# A nanobody against a bacterial DUF3105 domain-containing protein

The starting design was a 126-residue nanobody modelled against a bacterial DUF3105 domain-containing protein, with all three CDR loops and part of its framework touching the target. The structures and outcomes described here are a structural model's predictions, plausible but never checked by experiment.

Target: MERDAGHERGSMLVQYNCRSYECGEDLVDKLTAVVSSYPPQVYLAPYPTMDAKIALAAPGKLLLLKAFDEDKIRGFIDANMDR

Starting nanobody: EVQLVESGGGLVQPGGSLRLSCAASGRTDRIFEMAWFRQAPGQEREFVAGIIWGGGFTLYADSVRGRFTNSRDNSKNTLYLQMNSLRAEDTAVYYCAAFRLRGGPEDGVPNDYNYWGQGTLVTVSS

Computed backbone of the complex, before any changes:
């Protein structure tokens, strides 16, 4: 059984890999700013071993991004929140 | 290629429990997420539960939250769904699905899972 708090938290997860990919100086700050504008069920966490720089996961949906794109990130969150 | 094989389906009374298994084999490196979906007769297939393979973060449909638990075997590549407090509306064919990354980020793709099992039938009936 997985004991991660993710069982009960966040209907949506935003993740980044700045170990394997170049994130520049501000990717995490920009992601944090977007995620902080949403309720706590939108969660931001690193995933330093994933084969993507940015991933958004909601129940049954996944979006991968090569670079920060605020409109795509907000569009995904808005479309999939409370699913 | 990834092969997914579900097992553990069957007939159970309301209030009962059942544990489903999904064994993954083949090219299982780079699996990002594995998930359970279900489809009842006359209904669209719906997400049930998912687990992000790195970190073990789980996502649940609201209809099963608190009753179903996703987990994985430490020996890897097997996903379990523990279903408790089963109800008639849980009757469905349950499918295992996987999302495997294919050599780099896939920008802008609203994502269907790219590997699916054949399904296992769960019937909740008195």

Numbering runs sequentially along each chain, without an antibody scheme. Mutations always refer to the nanobody, and target residues are labelled as such.

In CDR1, F32 lay on a hydrophobic patch of the target, and R30 formed a salt bridge with target D51. CDR2 covered target L13, A45, Y47, A57 and A58, while framework F47 rested on target P59 and G60. CDR3 made backbone hydrogen bonds to the strand carrying target L62 and L64.

## The hydrophobic patch and the neighboring strand

Trial 1 made F32V, at the ring that packed against target Y47, M50, A55 and L62. Predicted binding was much weaker, and the model found no reliable placement for the variant. Valine is hydrophobic too, but probably too short to span this patch.

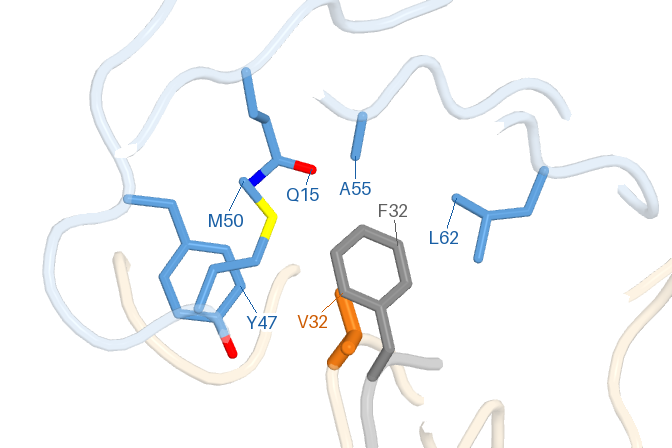
F32V beside target Y47, M50, A55 and L62, with the old side chain gray, the new one orange and target residues blue. Here and below, any dashes link polar atoms that lie close in one sampled model; some don't hold up in repeat predictions, and the text doesn't count them.

Trial 2 tested P105L+E106S in CDR3, where P105 had no stable contact and E106 only grazed target L64. The calculation disfavored the pair and left the binding mode uncertain. Such sparse contacts do not explain the loss, though removing a proline may have loosened the loop.

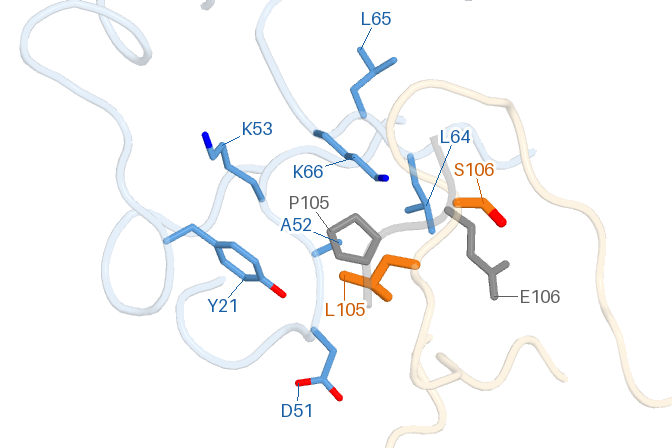
P105L+E106S laid onto the earlier pose, near target L64, L65 and K66.

Trial 3 combined F32Y+N111T. F32 occupied the hydrophobic patch, and N111 both packed against target L62 and hydrogen-bonded to its backbone. The pair was predicted to stabilize the complex and became the current lead. Y32 kept the ring's packing and added a hydrogen bond to target Q15, while T111 retained only the backbone-to-backbone bond. Nearby, the nanobody's L101 reached target L64, and its D107 bonded to the backbone of target K66. A hydroxyl meeting a polar partner beside the patch is a plausible explanation, but neither mutation was tested alone.

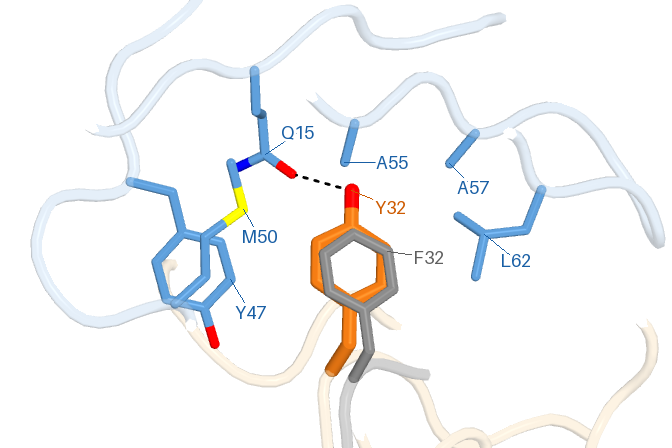
F32Y with target Q15, Y47, M50, A55 and L62.

Trial 4 introduced L59K+G108L. L59 had rested against target S11 and A57, and G108 shared a backbone hydrogen bond with target L64. Predicted binding weakened, with no trustworthy pose. Lysine may have put a charge where nonpolar packing was needed, or leucine may have crowded the strand.

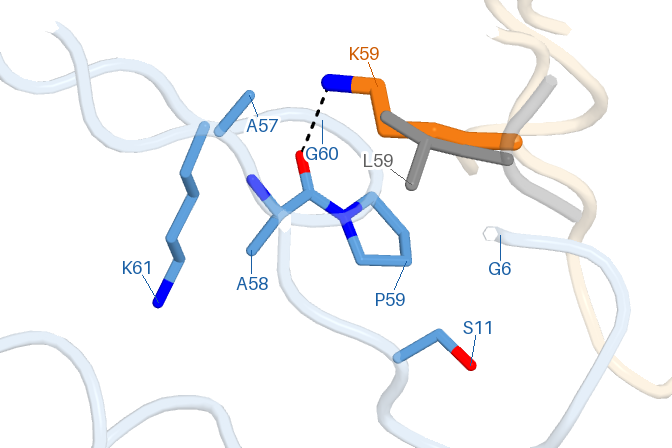
L59K near target S11, A57, A58 and P59.

In trial 5, P105K+G108S replaced residues whose backbones bonded to target K66 and L64, respectively. The calculation was essentially indifferent, so the current lead stayed. Both new residues touched the target only lightly, and the nanobody's D107 lost its contacts with target L65 and K66. These particular bonds were apparently dispensable.

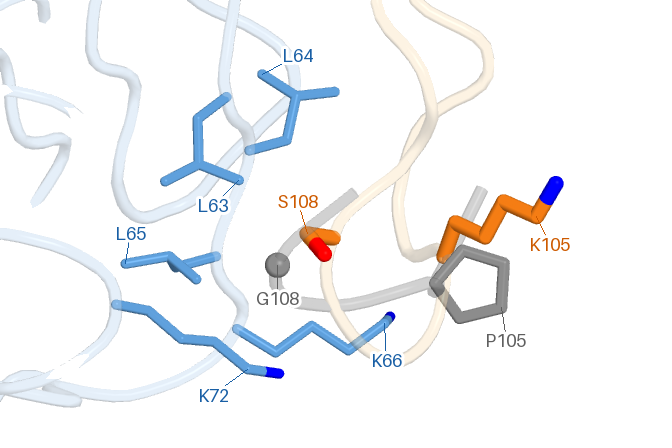
P105K+G108S near target L63, L64, L65, K66 and K72.

## CDR2 and the target's N-terminal segment

Trial 6 made T58P, at a CDR2 position without a lasting target contact. Predicted binding was stronger, and this variant became the current lead. P58 packed against target A5, G6 and H7. Its neighbor F57 gained target A5, G6 and M12, although the nanobody's L59 left target S11. Proline restricts the backbone and probably held CDR2 in a shape that suited the target's N-terminal segment.

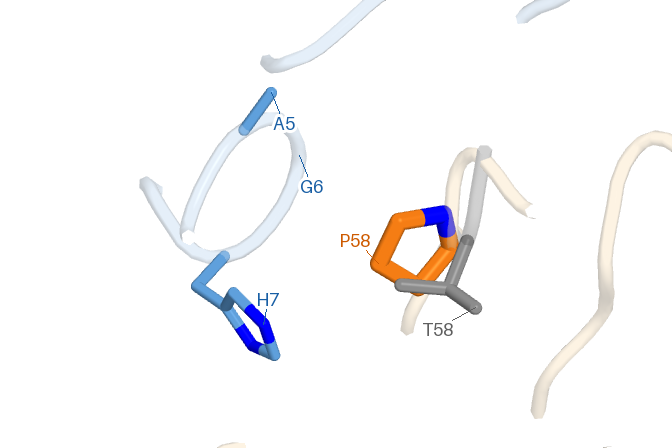
T58P beside target A5, G6 and H7.

Trial 7 tried P58N+G103I, changing the proline on target A5, G6 and H7 and a CDR3 glycine that brushed target D51. This was predicted to destabilize the complex. N58 bonded to the backbone of target R3, I103 found no stable partner, and the nanobody's F57 lost target G6 and M12. The new hydrogen bond may have been a poor trade for that packing.

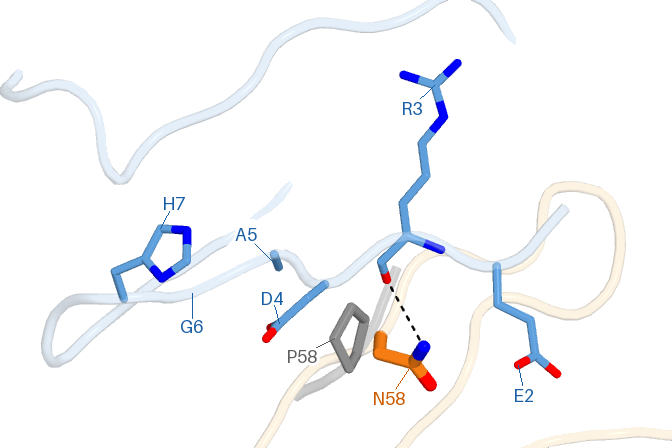
P58N along target residues E2 to H7.

Trial 8 paired G55V+G108W. G55 had no regular contact, whereas G108 bonded to the backbone of target L64. The calculation strongly disfavored the result. V55 reached target Y47 and W108 reached target F76, but the backbone bond disappeared and the nanobody's F57 lost target A5, G6 and M12. The added bulk probably displaced loops that already fitted.

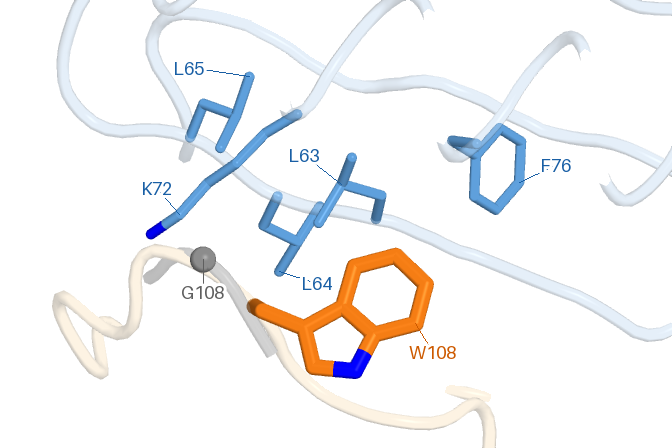
G108W near target L63, L64, L65, K72 and F76.

## CDR1 and CDR3 around target L62 and L64

Trial 9 made Y32N+T111G. Y32 covered the hydrophobic patch and bonded to target Q15, while T111 paired with the backbone of target L62. Predicted binding fell sharply, and no dependable pose emerged. Asparagine can hydrogen-bond but, like valine, lacks a ring to cover the patch. Glycine may also have made the strand pairing too flexible.

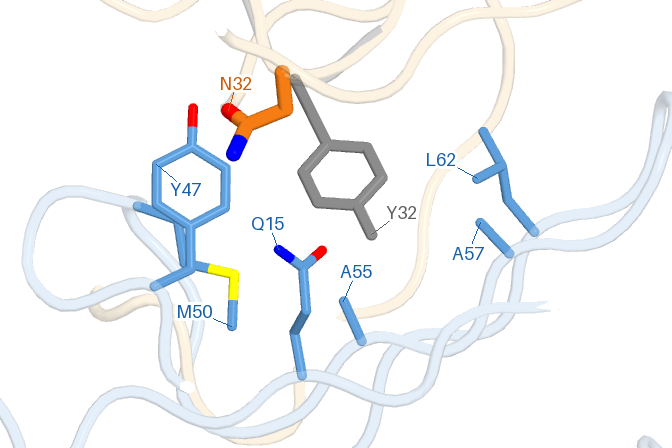
Y32N laid onto the earlier pose, with target Q15, Y47, M50, A55 and L62.

Trial 10 introduced E106W+G108W, replacing a glancing contact and a backbone bond, both with target L64. The pair was predicted to destabilize the complex greatly, and the model could not place it with confidence. Every variant with leucine or tryptophan at 108 had fared badly, while serine was tolerated. This suggested limited room, although each came with a second mutation.

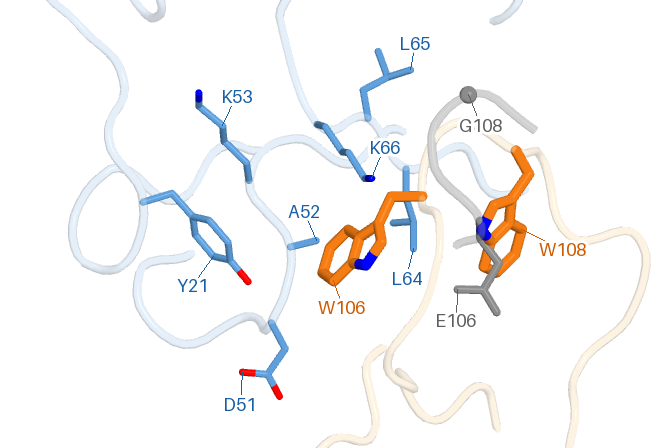
E106W+G108W near target L64, L65 and K66.

In trial 11, E33P+G104E altered a residue that skimmed target L62 and one with no settled contact. Predicted binding was far weaker. P33 packed on target L62 and E104 grazed target K66, but the nanobody's Y32 shifted toward target D51, losing target Q15, Y47 and A55. The adjacent proline may have bent CDR1 and pulled the tyrosine out of place.

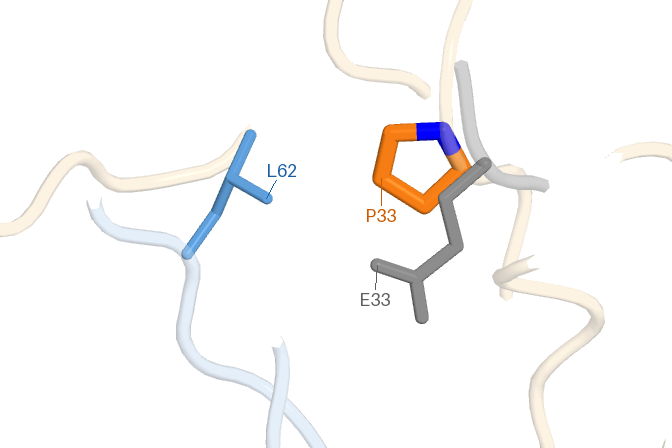
E33P beside target L62.

Trial 12 tested N114D, at a CDR3 residue with no persistent target contact. Predicted binding was about the same, and the mutation was not kept. D114 also stayed clear of the target, so its charge probably had little to interact with.

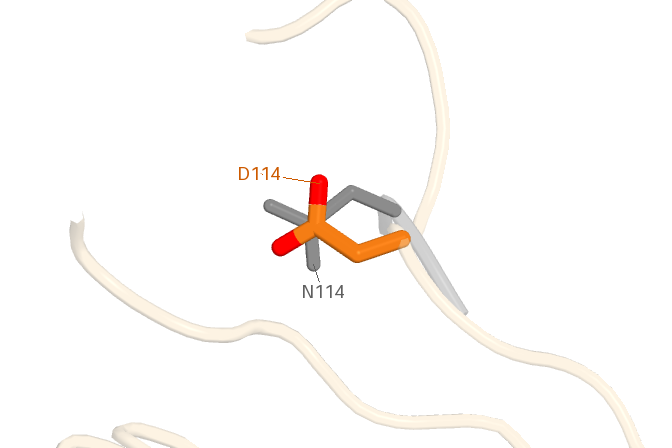
N114D, with no target residue close enough to be drawn.

## Contacts across all three loops

Trial 13 combined Y32F+P58W, changing the tyrosine on the patch and target Q15, and the proline against target A5, G6 and H7. The calculation heavily disfavored it. F32 lost target Q15 and Y47 and moved toward target A52 and L64, while W58 made only light contact. The nanobody's F57 also lost target M12, and new CDR2 backbone bonds to target Y47 did not compensate. Since phenylalanine had covered the patch in the starting design, tryptophan may have driven much of this rearrangement.

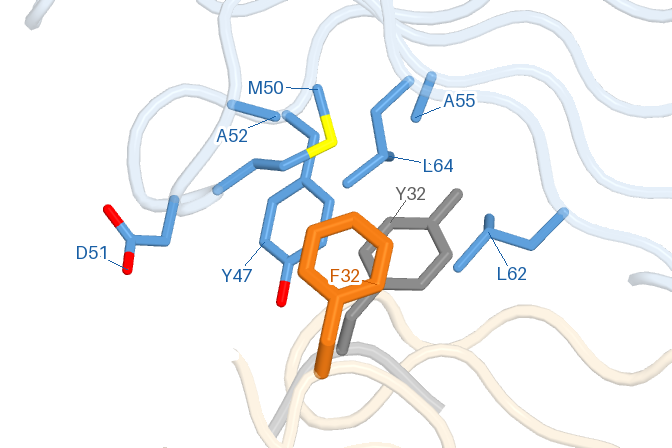
Y32F among target Y47, M50, A52, A55, L62 and L64.

Trial 14 made R30K+W53F. R30 formed a salt bridge with target D51, and W53 lightly touched target Y47. Predicted binding strengthened, making this the current lead. K30 kept the salt bridge and F53 the light touch. Both swaps preserved the chemistry, and the contacts do not explain the gain.

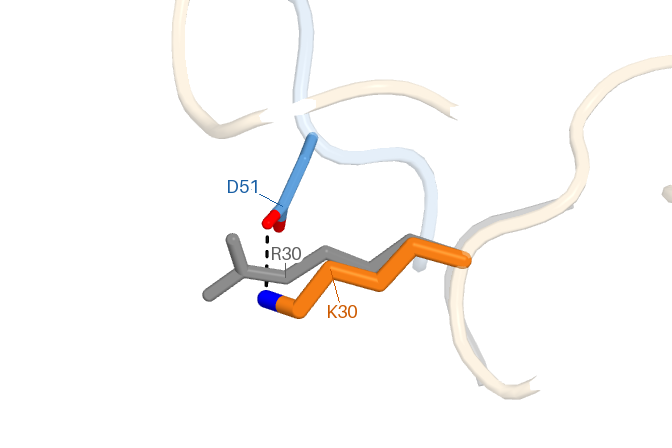
R30K beside target D51.

Trial 15 tested G56D+D107P. G56 had no consistent partner, and D107 just brushed target L64 and L65. A large destabilization of the complex was predicted, with no credible pose. Either mutation could have distorted its loop, since glycine permits unusual turns and proline forbids many backbone shapes.

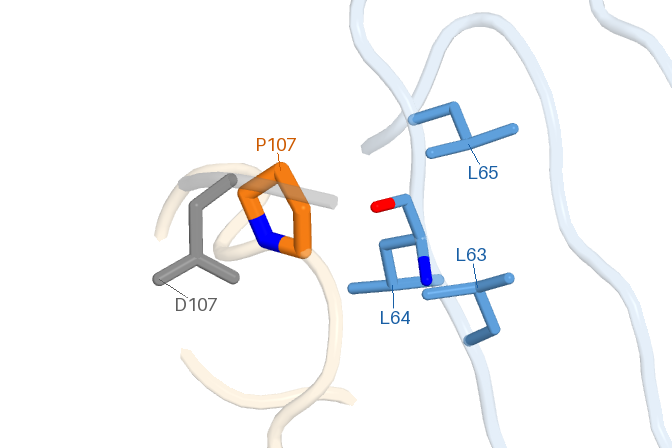
D107P near target L63, L64 and L65.

Trial 16 introduced P58L+Y113W, where P58 packed on target G6 and H7, and Y113 on target G60 and L62. Predicted binding was weaker. L58 lay against target E2, R3 and D4 and made backbone bonds to target R3 and G6, but W113 only grazed target G60. The nanobody's F57 lost target G6, S11 and M12. Even with a new salt bridge from the nanobody's D107 to target K72, the added polar contacts apparently could not replace the lost packing.

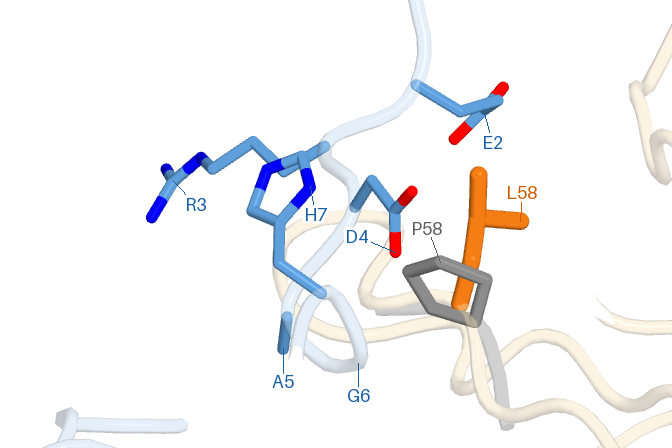
P58L along target residues E2 to H7.

Trial 17 paired D107P+N114D, at one residue loosely touching target L64 and L65 and another away from the interface. The calculation disfavored it by a wide margin and gave no reliable pose. Because N114D alone had been neutral in an earlier lead, D107P was the likely cause, perhaps through a distorted CDR3 backbone.

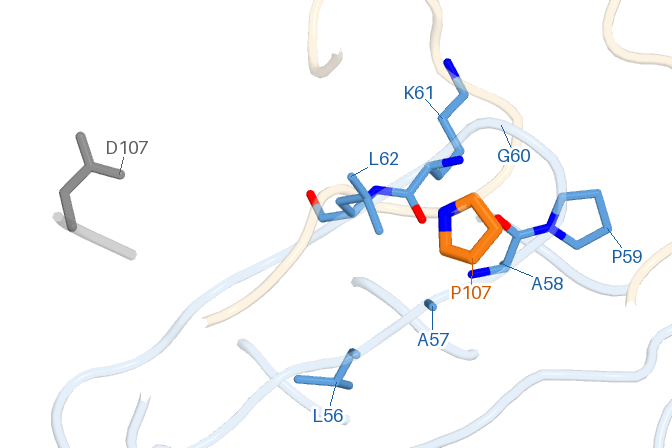
D107P laid onto the earlier pose, with target residues L56 to L62.

Trial 18 made L101R+G104A. L101 packed against target M50, D51 and L64, while G104 had no stable contact. Predicted binding dropped steeply, leaving the pose uncertain. Despite the nearby acid, arginine probably suited the methionine and leucine surface poorly. Both variants lacking G104 fared badly, so that glycine may also have mattered.

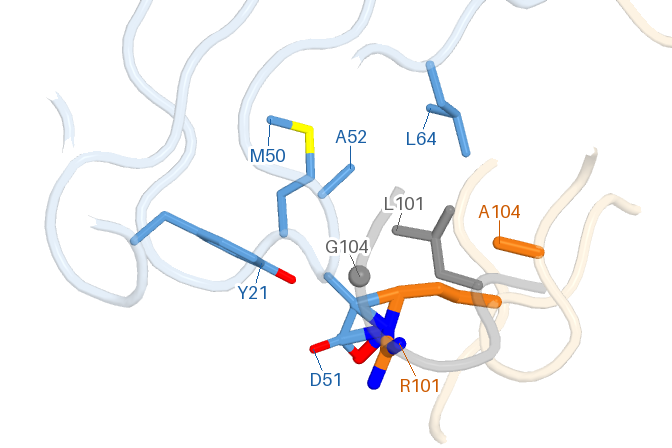
L101R+G104A laid onto the earlier pose, near target M50, D51 and L64.

## The whole interface

The best design came from trial 14 and carried R30K+F32Y+W53F+T58P+N111T. Its predicted binding was much stronger than that of the starting design, and the model was moderately confident in its interface.

Final nanobody: EVQLVESGGGLVQPGGSLRLSCAASGRTDKIYEMAWFRQAPGQEREFVAGIIFGGGFPLYADSVRGRFTNSRDNSKNTLYLQMNSLRAEDTAVYYCAAFRLRGGPEDGVPTDYNYWGQGTLVTVSS

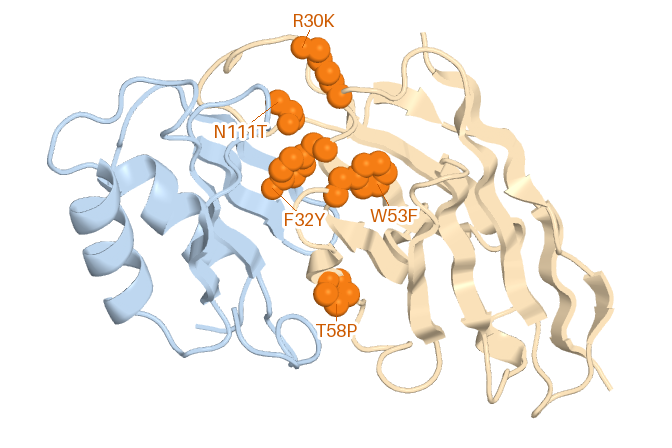
The final complex, with the target pale blue, the nanobody pale orange and side chains that differ from the start as orange spheres.

The predictions favored an aromatic ring at nanobody position 32, covering target Y47, M50, A55 and L62, with tyrosine also reaching target Q15. In CDR2 they favored proline at 58 beside F57, which lay on the target's N-terminal segment, including M12 and L13. Every replacement of that proline came with the loss of F57's contact with target M12.

The best design also kept nonpolar side chains at nanobody positions 47, 59, 99 and 101, tyrosine at 113, and a backbone bond from 111 to target L62. Its charges met complementary partners, with nanobody K30 on target D51 and framework D62 on target R9.

The calculation disfavored small side chains at nanobody position 32. It also disfavored variants with bulk at 108, proline at 33 or 107, or positive charge at 59 or 101, although these were tested only in pairs. Overall, the predictions favored preserving the existing packing and loop shapes over adding contacts that displaced them.